The surface covered by the binder was a mostly helical patch on GDP-mannose 4,6-dehydratase from Enterobacteriaceae, where hydrophobic side chains lay among polar and charged ones. The binder was a nanobody of 114 residues, numbered here sequentially rather than by an antibody scheme. Every structure and effect on binding below was a computer prediction, plausible perhaps, but never measured.

Target sequence: MCIHLNLMIFTKIIRGFISGKLDMLSVFGNDYPTKDGSGVRDYIHVMDLAEGHIAALKHNPTHSNFHVYNLGTGQGYSVLELIKIFEEVTGIAVKYNIADRRPGDIAECWADPSLAEEELRWRAHRTIEQMMVDAWNWQLKN

Starting nanobody: QVQLVESGGGLVQVGGSLRLSCVVSGSVSSLIQMGWYRQAPGKRREMVADIFGNTYINYAGSVKGRFTISRDNAKKTSYLQMNNVKPEDTGVYYCRLNLPDDYWGQGTQVTVSS

Folding the sequences together gives this model.
């Protein structure tokens, strides 16, 4: 499963901007067979994930003791795409460098949550922009 | 020392328009998230509008389509354009700058009369 929780990759950038210290984000690989060469993952808001877990706990299966649900958004974003969206939403310039691929990373992976939507009546509804705003607000508090 | 000063409040007739301004003075680390809140007597302070960066804007459902938040970064100013005002829009309007030291203005009264 290739679900990534929150936008932890921006934590260092946000803290640096608040403190006035410029930080650099590392992009691990830009030669994958994706639209821009960077890796593609499914990013989900922590509150959507928590709501999905609650829905799964309340579910009363009729035919089986075992179910596997993909609690993702069903939408993939590349790292370079996320950087662009972050810059558009926040107005903060993101300084980054291209580093070698990490061992075990794959080009793209995202969830198919259709079973969770059908059986649990659950769907992630918070956007990537909301995740960026909430990442900012979390750093202000912590 | 950071200060937020609201202006533009006052008496406005139902269906009318009013524009609130909030000027940020002093040295701040960021103007990235500015907002407008309001409080009627006996009620909790509620978000009216919030602007994050250049493009991410949220409105309370009760004002969506009638109010517009905007900003002028060169002037360190946030605006709230209030159109088609209703009696329930009456209250004290507060400007907010969301930083580690969370800043609020002193508020400006808006009173909607029929």
């Amino acid at each position: 499963m290739c679900i990534h929780l929150n936008l932890m990759i921006f934590t260092k950038i946000i803290r640096g901007f608040i403190s006035g210290k410029l930080d650099m984000l590392s992009v691990f690989g830009n030669d994958y067979p994706t639209k821009d060469g960077s890796g593609v993952r499914d990013y989900i808001h922590v509150m959507d994930l928590a709501e999905g877990h609650i829905a799964a706990l309340k579910h009363n299966p009729t035919h089986s003791n075992f179910h596997v649900y993909n609690l993702g958004t069903g939408q993939g974003y590349s790292v370079l795409e996320l950087i662009k969206i972050f810059e558009e939403v926040t107005g903060i310039a993101v300084k980054y460098n291209i580093a070698d691929r990490r061992p075990g990373d794959i080009a793209e992976c995202w969830a198919d949550p259709s079973l969770a939507e059908e059986e649990l009546r659950w769907r992630a509804h918070r956007t990537i922009e909301q995740m960026m705003v909430d990442a900012w607000n979390w750093q202000l508090k912590n | 020392q950071v200060q937020l000063v609201e202006s533009g409040g006052g008496l406005v007739q139902v269906g009318g328009s009013l524009r609130l301004s909030c000027v940020v003075s002093g040295s701040v680390s960021s103007l990235i998230q500015m907002g407008w809140y309001r409080q009627a007597p006996g009620k909790r302070r509620e978000m009216v509008a919030d602007i994050f960066g250049n493009t991410y804007i949220n409105y309370a459902g009760s004002v969506k389509g009638r109010f517009t938040i905007s900003r002028d970064n060169a002037k360190k100013t946030s605006y709230l354009q209030m159109n088609n005002v209703k009696p329930e829009d009456t209250g004290v309007y507060y400007c907010r700058l969301n930083l580690p030291d969370d800043y609020w203005g002193q508020g400006t009264q808006v009173t909607v009369s029929s």

At the outset, the binder's CDR1 and CDR2 loops rested on target residues including Val89, Thr90, Val133 and Trp136, while CDR3 reached Asn137 and Leu140. Each mutant was built from, and compared with, the best design up to that point, called the parent.

Y56R replaced a CDR2 tyrosine that lay against the target's Glu129, Gln130 and Val133. The predicted effect on binding was strongly favorable, and this mutant became the parent. Arg56 formed salt bridges with target Glu88 and Glu129 and leaned on Ile85. The pose shifted: binder Ser30 left target Phe17, and binder Gln33 gained a hydrogen bond to target Gln130. A long, positive side chain probably suited these acidic neighbors better than a neutral ring.

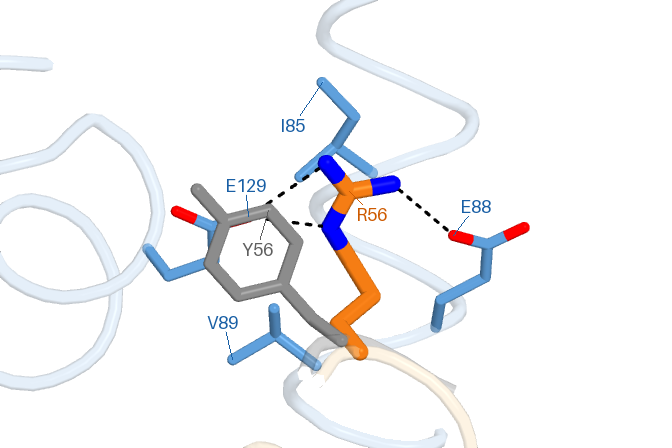
Y56R with the old binder laid onto the new pose, showing the old side chain in gray, the new in orange, and target Ile85, Glu88, Val89 and Glu129 in blue. Only one of the repeated predictions is pictured each time, with dashes for its possible hydrogen bonds; only those that persist from model to model count as bonds in the text.

T55R changed the adjacent threonine, which only grazed target Glu88. The computed verdict was a large loss, and the mutant could not be placed reliably on the target. With no trustworthy contacts to inspect, the cause stayed open, but a nearby glutamate was evidently not enough to recommend arginine.

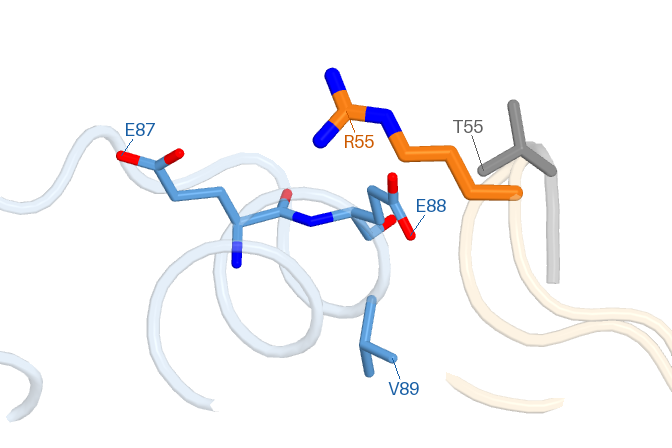
T55R laid onto the parent's pose, near target Glu87, Glu88 and Val89.

F52E replaced the CDR2 phenylalanine that rested on target Val89, Glu129 and Val133. Given this change, the binder was expected to bind far worse. No dependable pose emerged. Glutamate presumably gave up hydrophobic contact with the valines while bringing negative charge close to the target's Glu129.

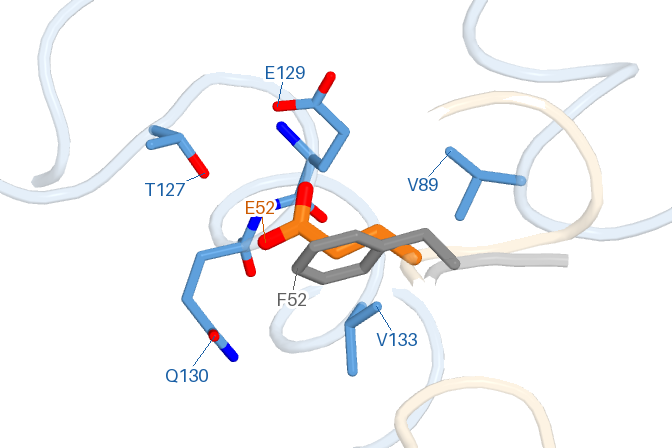
F52E laid onto the parent's pose, among target Val89, Thr127, Glu129, Gln130 and Val133.

F52I exchanged the same ring, with the same contacts, for a branched aliphatic side chain. Modelled binding moved sharply downward from the parent, and the pose was again uncertain. Hydrophobicity alone therefore seemed insufficient, and the ring's size or flat shape probably mattered.

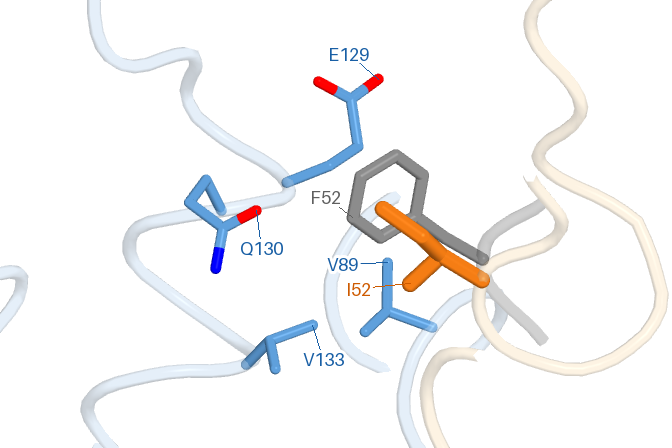
F52I beside target Val89, Glu129, Gln130 and Val133.

P100V replaced a CDR3 proline that touched target Lys141. Predicted affinity rose above the parent's, and the replacement was carried forward. Val100 lay against target Leu140 and Lys141 and made a backbone hydrogen bond to Asn137, while binder residues 98 and 99 lost theirs to that residue. Valine offers a compact hydrophobic group and the backbone NH that proline lacks, which may have seated the loop better.

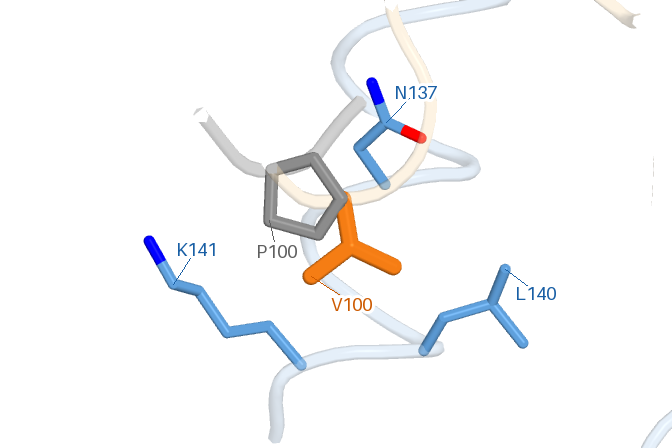
P100V beside target Asn137, Leu140 and Lys141.

S30I altered a CDR1 serine that had no consistent contact with the target in this parent. The prediction was strongly unfavorable. Ile30 did reach target Phe17, so an added hydrophobic contact was no guarantee of improvement, and the contacts did not explain the loss.

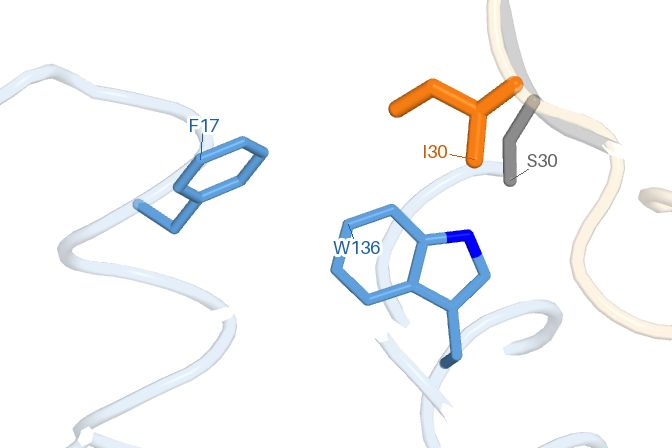
S30I near target Phe17 and Trp136.

N58D changed a CDR2 asparagine that brushed target Thr127 and Glu129. The computed call was a loss. Asp58 kept no lasting contact, and the neighborhood rearranged, with binder Gln33 losing its hydrogen bond to target Gln130 and binder Phe52 leaving target Val89. Repulsion from the target's Glu129 was a plausible cause.

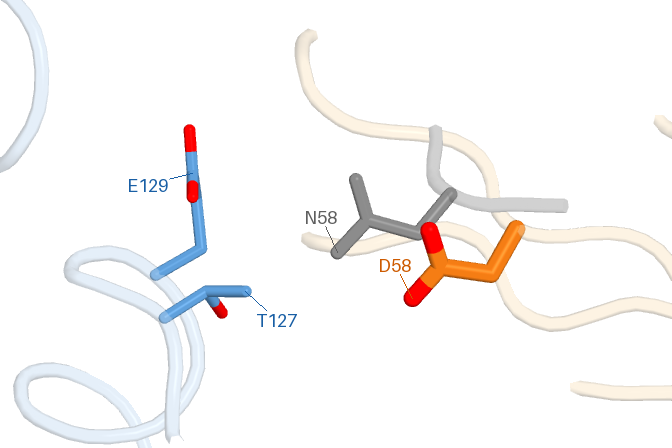
N58D near target Thr127 and Glu129.

D101V replaced the CDR3 aspartate that formed a salt bridge with target Lys141. With valine there, the binder was predicted to bind much more weakly, and its placement became unreliable. Valine cannot pair with a lysine's charge, so the salt bridge had probably helped anchor the loop.

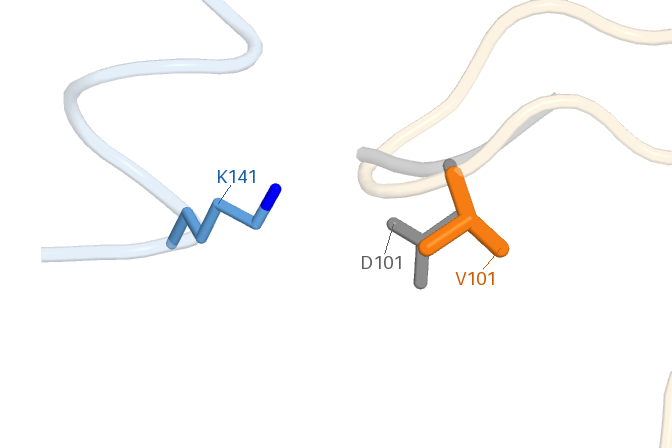
D101V laid onto the parent's pose, beside target Lys141.

L99N changed a CDR3 leucine in only glancing contact with target Trp136, Asn137 and Leu140. In the model, binding moved upward, and this mutant became the parent. Asn99 formed a hydrogen bond to the target's Trp136. A small amide with a specific partner apparently served better than a hydrophobic side chain with little to rest on.

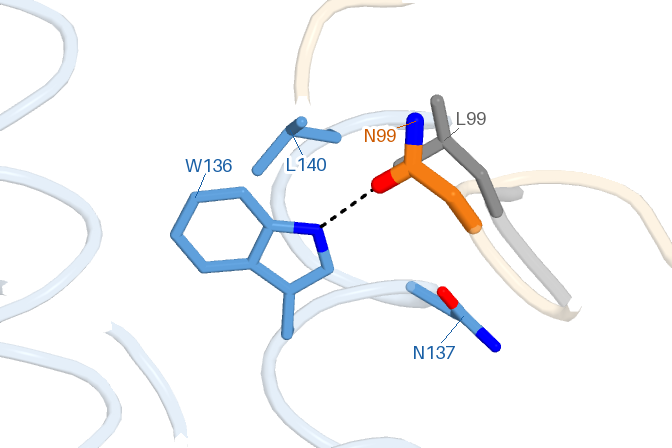
L99N beside target Trp136, Asn137 and Leu140.

I32S replaced the CDR1 isoleucine nestled among target Val89, Thr90, Val133 and Trp136. Predicted affinity sank far below the parent's. Ser32 merely skimmed target Val89, and binder Asn99 lost its bond to target Trp136. Serine was probably too small and polar to cover this hydrophobic patch.

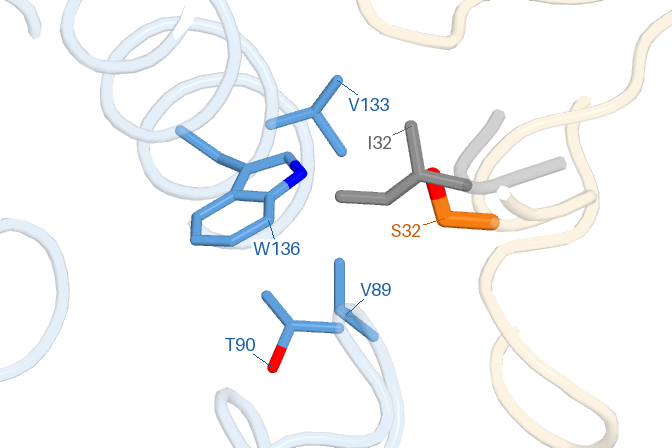
I32S among target Val89, Thr90, Val133 and Trp136.

G53Y put a ring on a CDR2 glycine that lightly touched target Glu88 and Val89. The modelled effect was very unfavorable. Tyr53 met target Thr90 and Gly91 and made a backbone hydrogen bond with Val89, but hydrogen bonds from binder Gln33, Asn99 and Val100 disappeared. Accommodating the ring may have displaced the other loops.

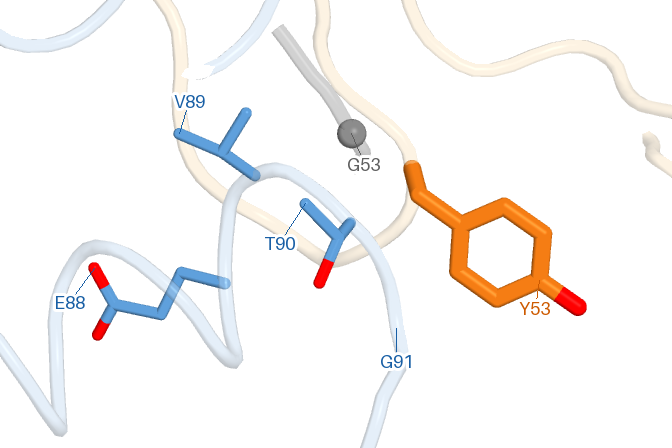
G53Y beside target Glu88, Val89, Thr90 and Gly91.

N98D charged the CDR3 asparagine that hydrogen-bonded to target Asn137. The prediction came out as a heavy loss. Asp98 still bonded to that residue and touched target Val133, but it sat close to the target's Asp134. Like charges probably unsettled the site, and binder Gln33 and Asn99 both lost their hydrogen bonds.

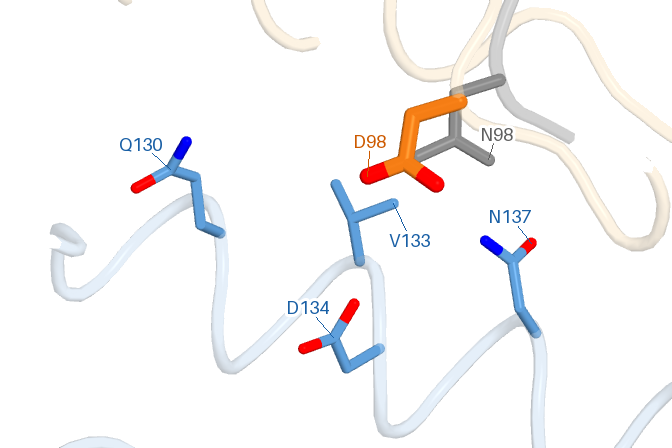
N98D near target Gln130, Val133, Asp134 and Asn137.

V100G removed a side chain that lay against target Leu140 and Lys141, at a position whose backbone bonded to Asn137 and Lys141. So altered, the binder was expected to bind far worse. Gly100 retained only the backbone bond to target Lys141, and binder Asn99 let go of target Trp136. Lost packing and a floppier loop were the likely reasons.

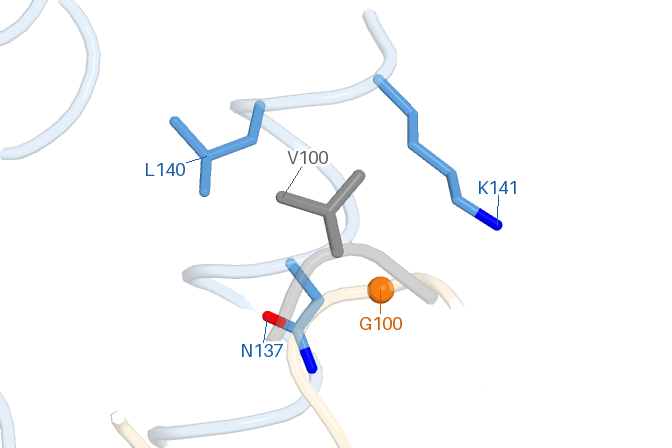
V100G beside target Asn137, Leu140 and Lys141.

V100L lengthened the same valine resting on target Leu140 and Lys141. Computed binding moved downward. Leu100 preserved the valine's contacts, yet binder Asn99 lost its bond to target Trp136. The longer side chain may have nudged the loop out of position.

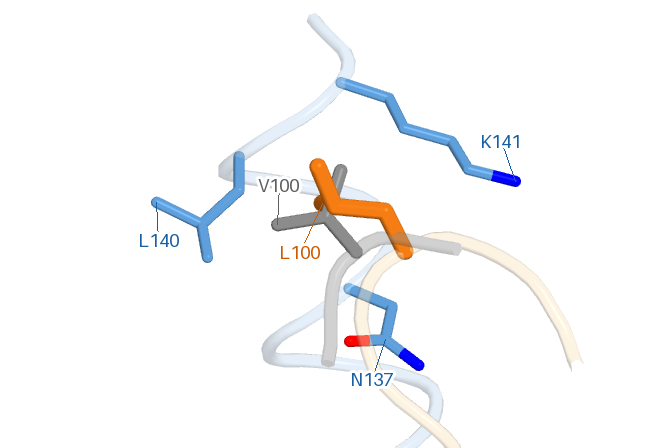
V100L beside target Asn137, Leu140 and Lys141.

V100Y set an aromatic ring in that valine's place against target Leu140 and Lys141. Predicted affinity fell well below the parent's. Tyr100 also kept the local contacts, and only the contact of binder Ile32 with target Thr90 was lost. That hardly explained so large a drop, though the series suggested a preference for valine's compact, branched shape.

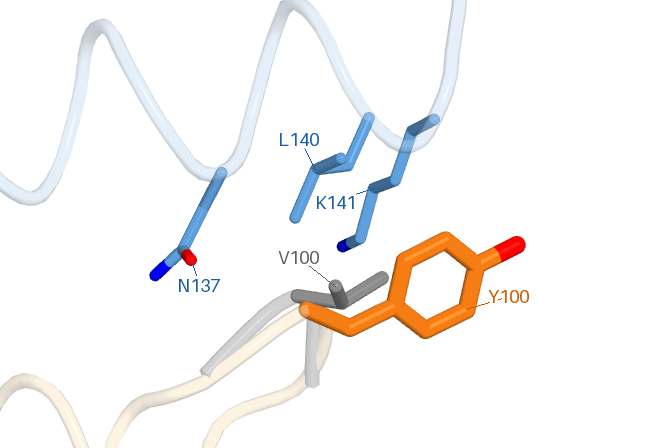
V100Y beside target Asn137, Leu140 and Lys141.

N98V swapped the amide bonded to target Asn137 for a hydrophobic group. The computed effect was strongly unfavorable. Val98 only brushed target Val133 and Asn137, and the hydrogen bonds of binder Gln33 and Asn99 vanished too. The amide had probably supported a wider polar network that valine could not join.

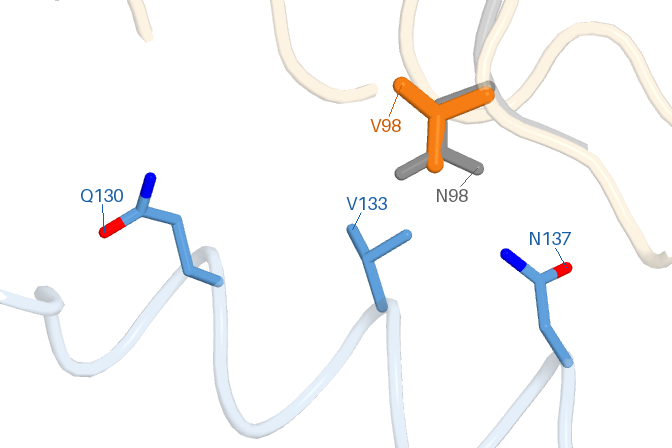
N98V near target Gln130, Val133 and Asn137.

N98R placed a positive charge at the same partner of target Asn137. The model's call was a large loss. Arg98 formed a salt bridge with target Asp134 but gave up the hydrogen bond to Asn137, and binder Asn99 lost its bond to target Trp136. Every replacement at position 98 broke that neighboring bond, suggesting that a small, neutral amide held the loop in a way neither charge could.

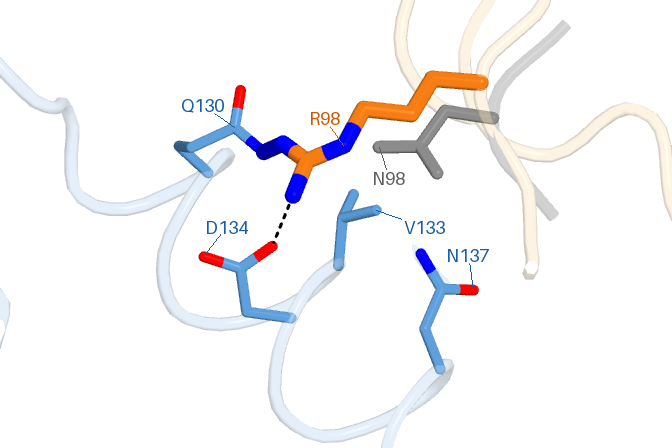
N98R near target Gln130, Val133, Asp134 and Asn137.

The best design overall was Y56R+L99N+P100V. It was predicted to bind far better than the starting nanobody, and its interface was modelled with confidence.

Final nanobody: QVQLVESGGGLVQVGGSLRLSCVVSGSVSSLIQMGWYRQAPGKRREMVADIFGNTRINYAGSVKGRFTISRDNAKKTSYLQMNNVKPEDTGVYYCRLNNVDDYWGQGTQVTVSS

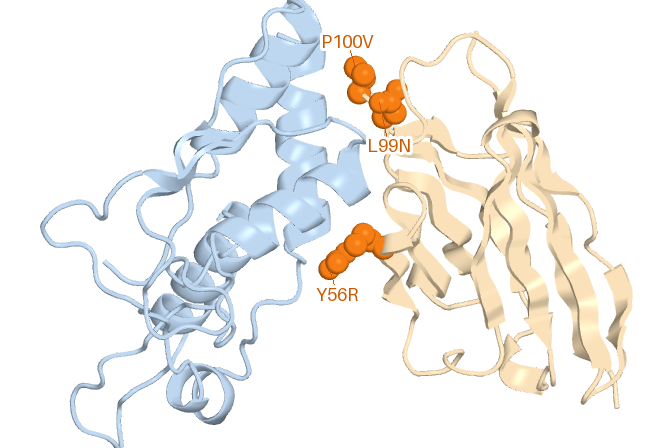
The whole final complex, with the target in pale blue, the binder in pale orange, and side chains that differ from the start as orange spheres.

Taken together, the predictions favored a hydrophobic center with well-matched polar groups around it. The target's Val89, Thr90, Val133 and Trp136 called for a substantial hydrophobic side chain at binder position 32, with an aromatic ring alongside at 52. Its acidic Glu88 and Glu129 favored arginine at binder position 56, and binder Gln33 supplied a hydrogen bond to target Gln130. In CDR3, the preferred residues were asparagines at 98 and 99 for target Asn137 and Trp136, valine at 100 for target Leu140 and Lys141, and aspartate at 101 for that lysine's charge.

The predictions disfavored negative charge at binder positions 52, 58 and 98, all near acidic target residues, and added bulk at 30, 53 and 55. They also argued against shrinking Ile32, or making Val100 either smaller or larger. A new contact, even a salt bridge, was generally a poor trade when it cost the hydrogen bonds already in place.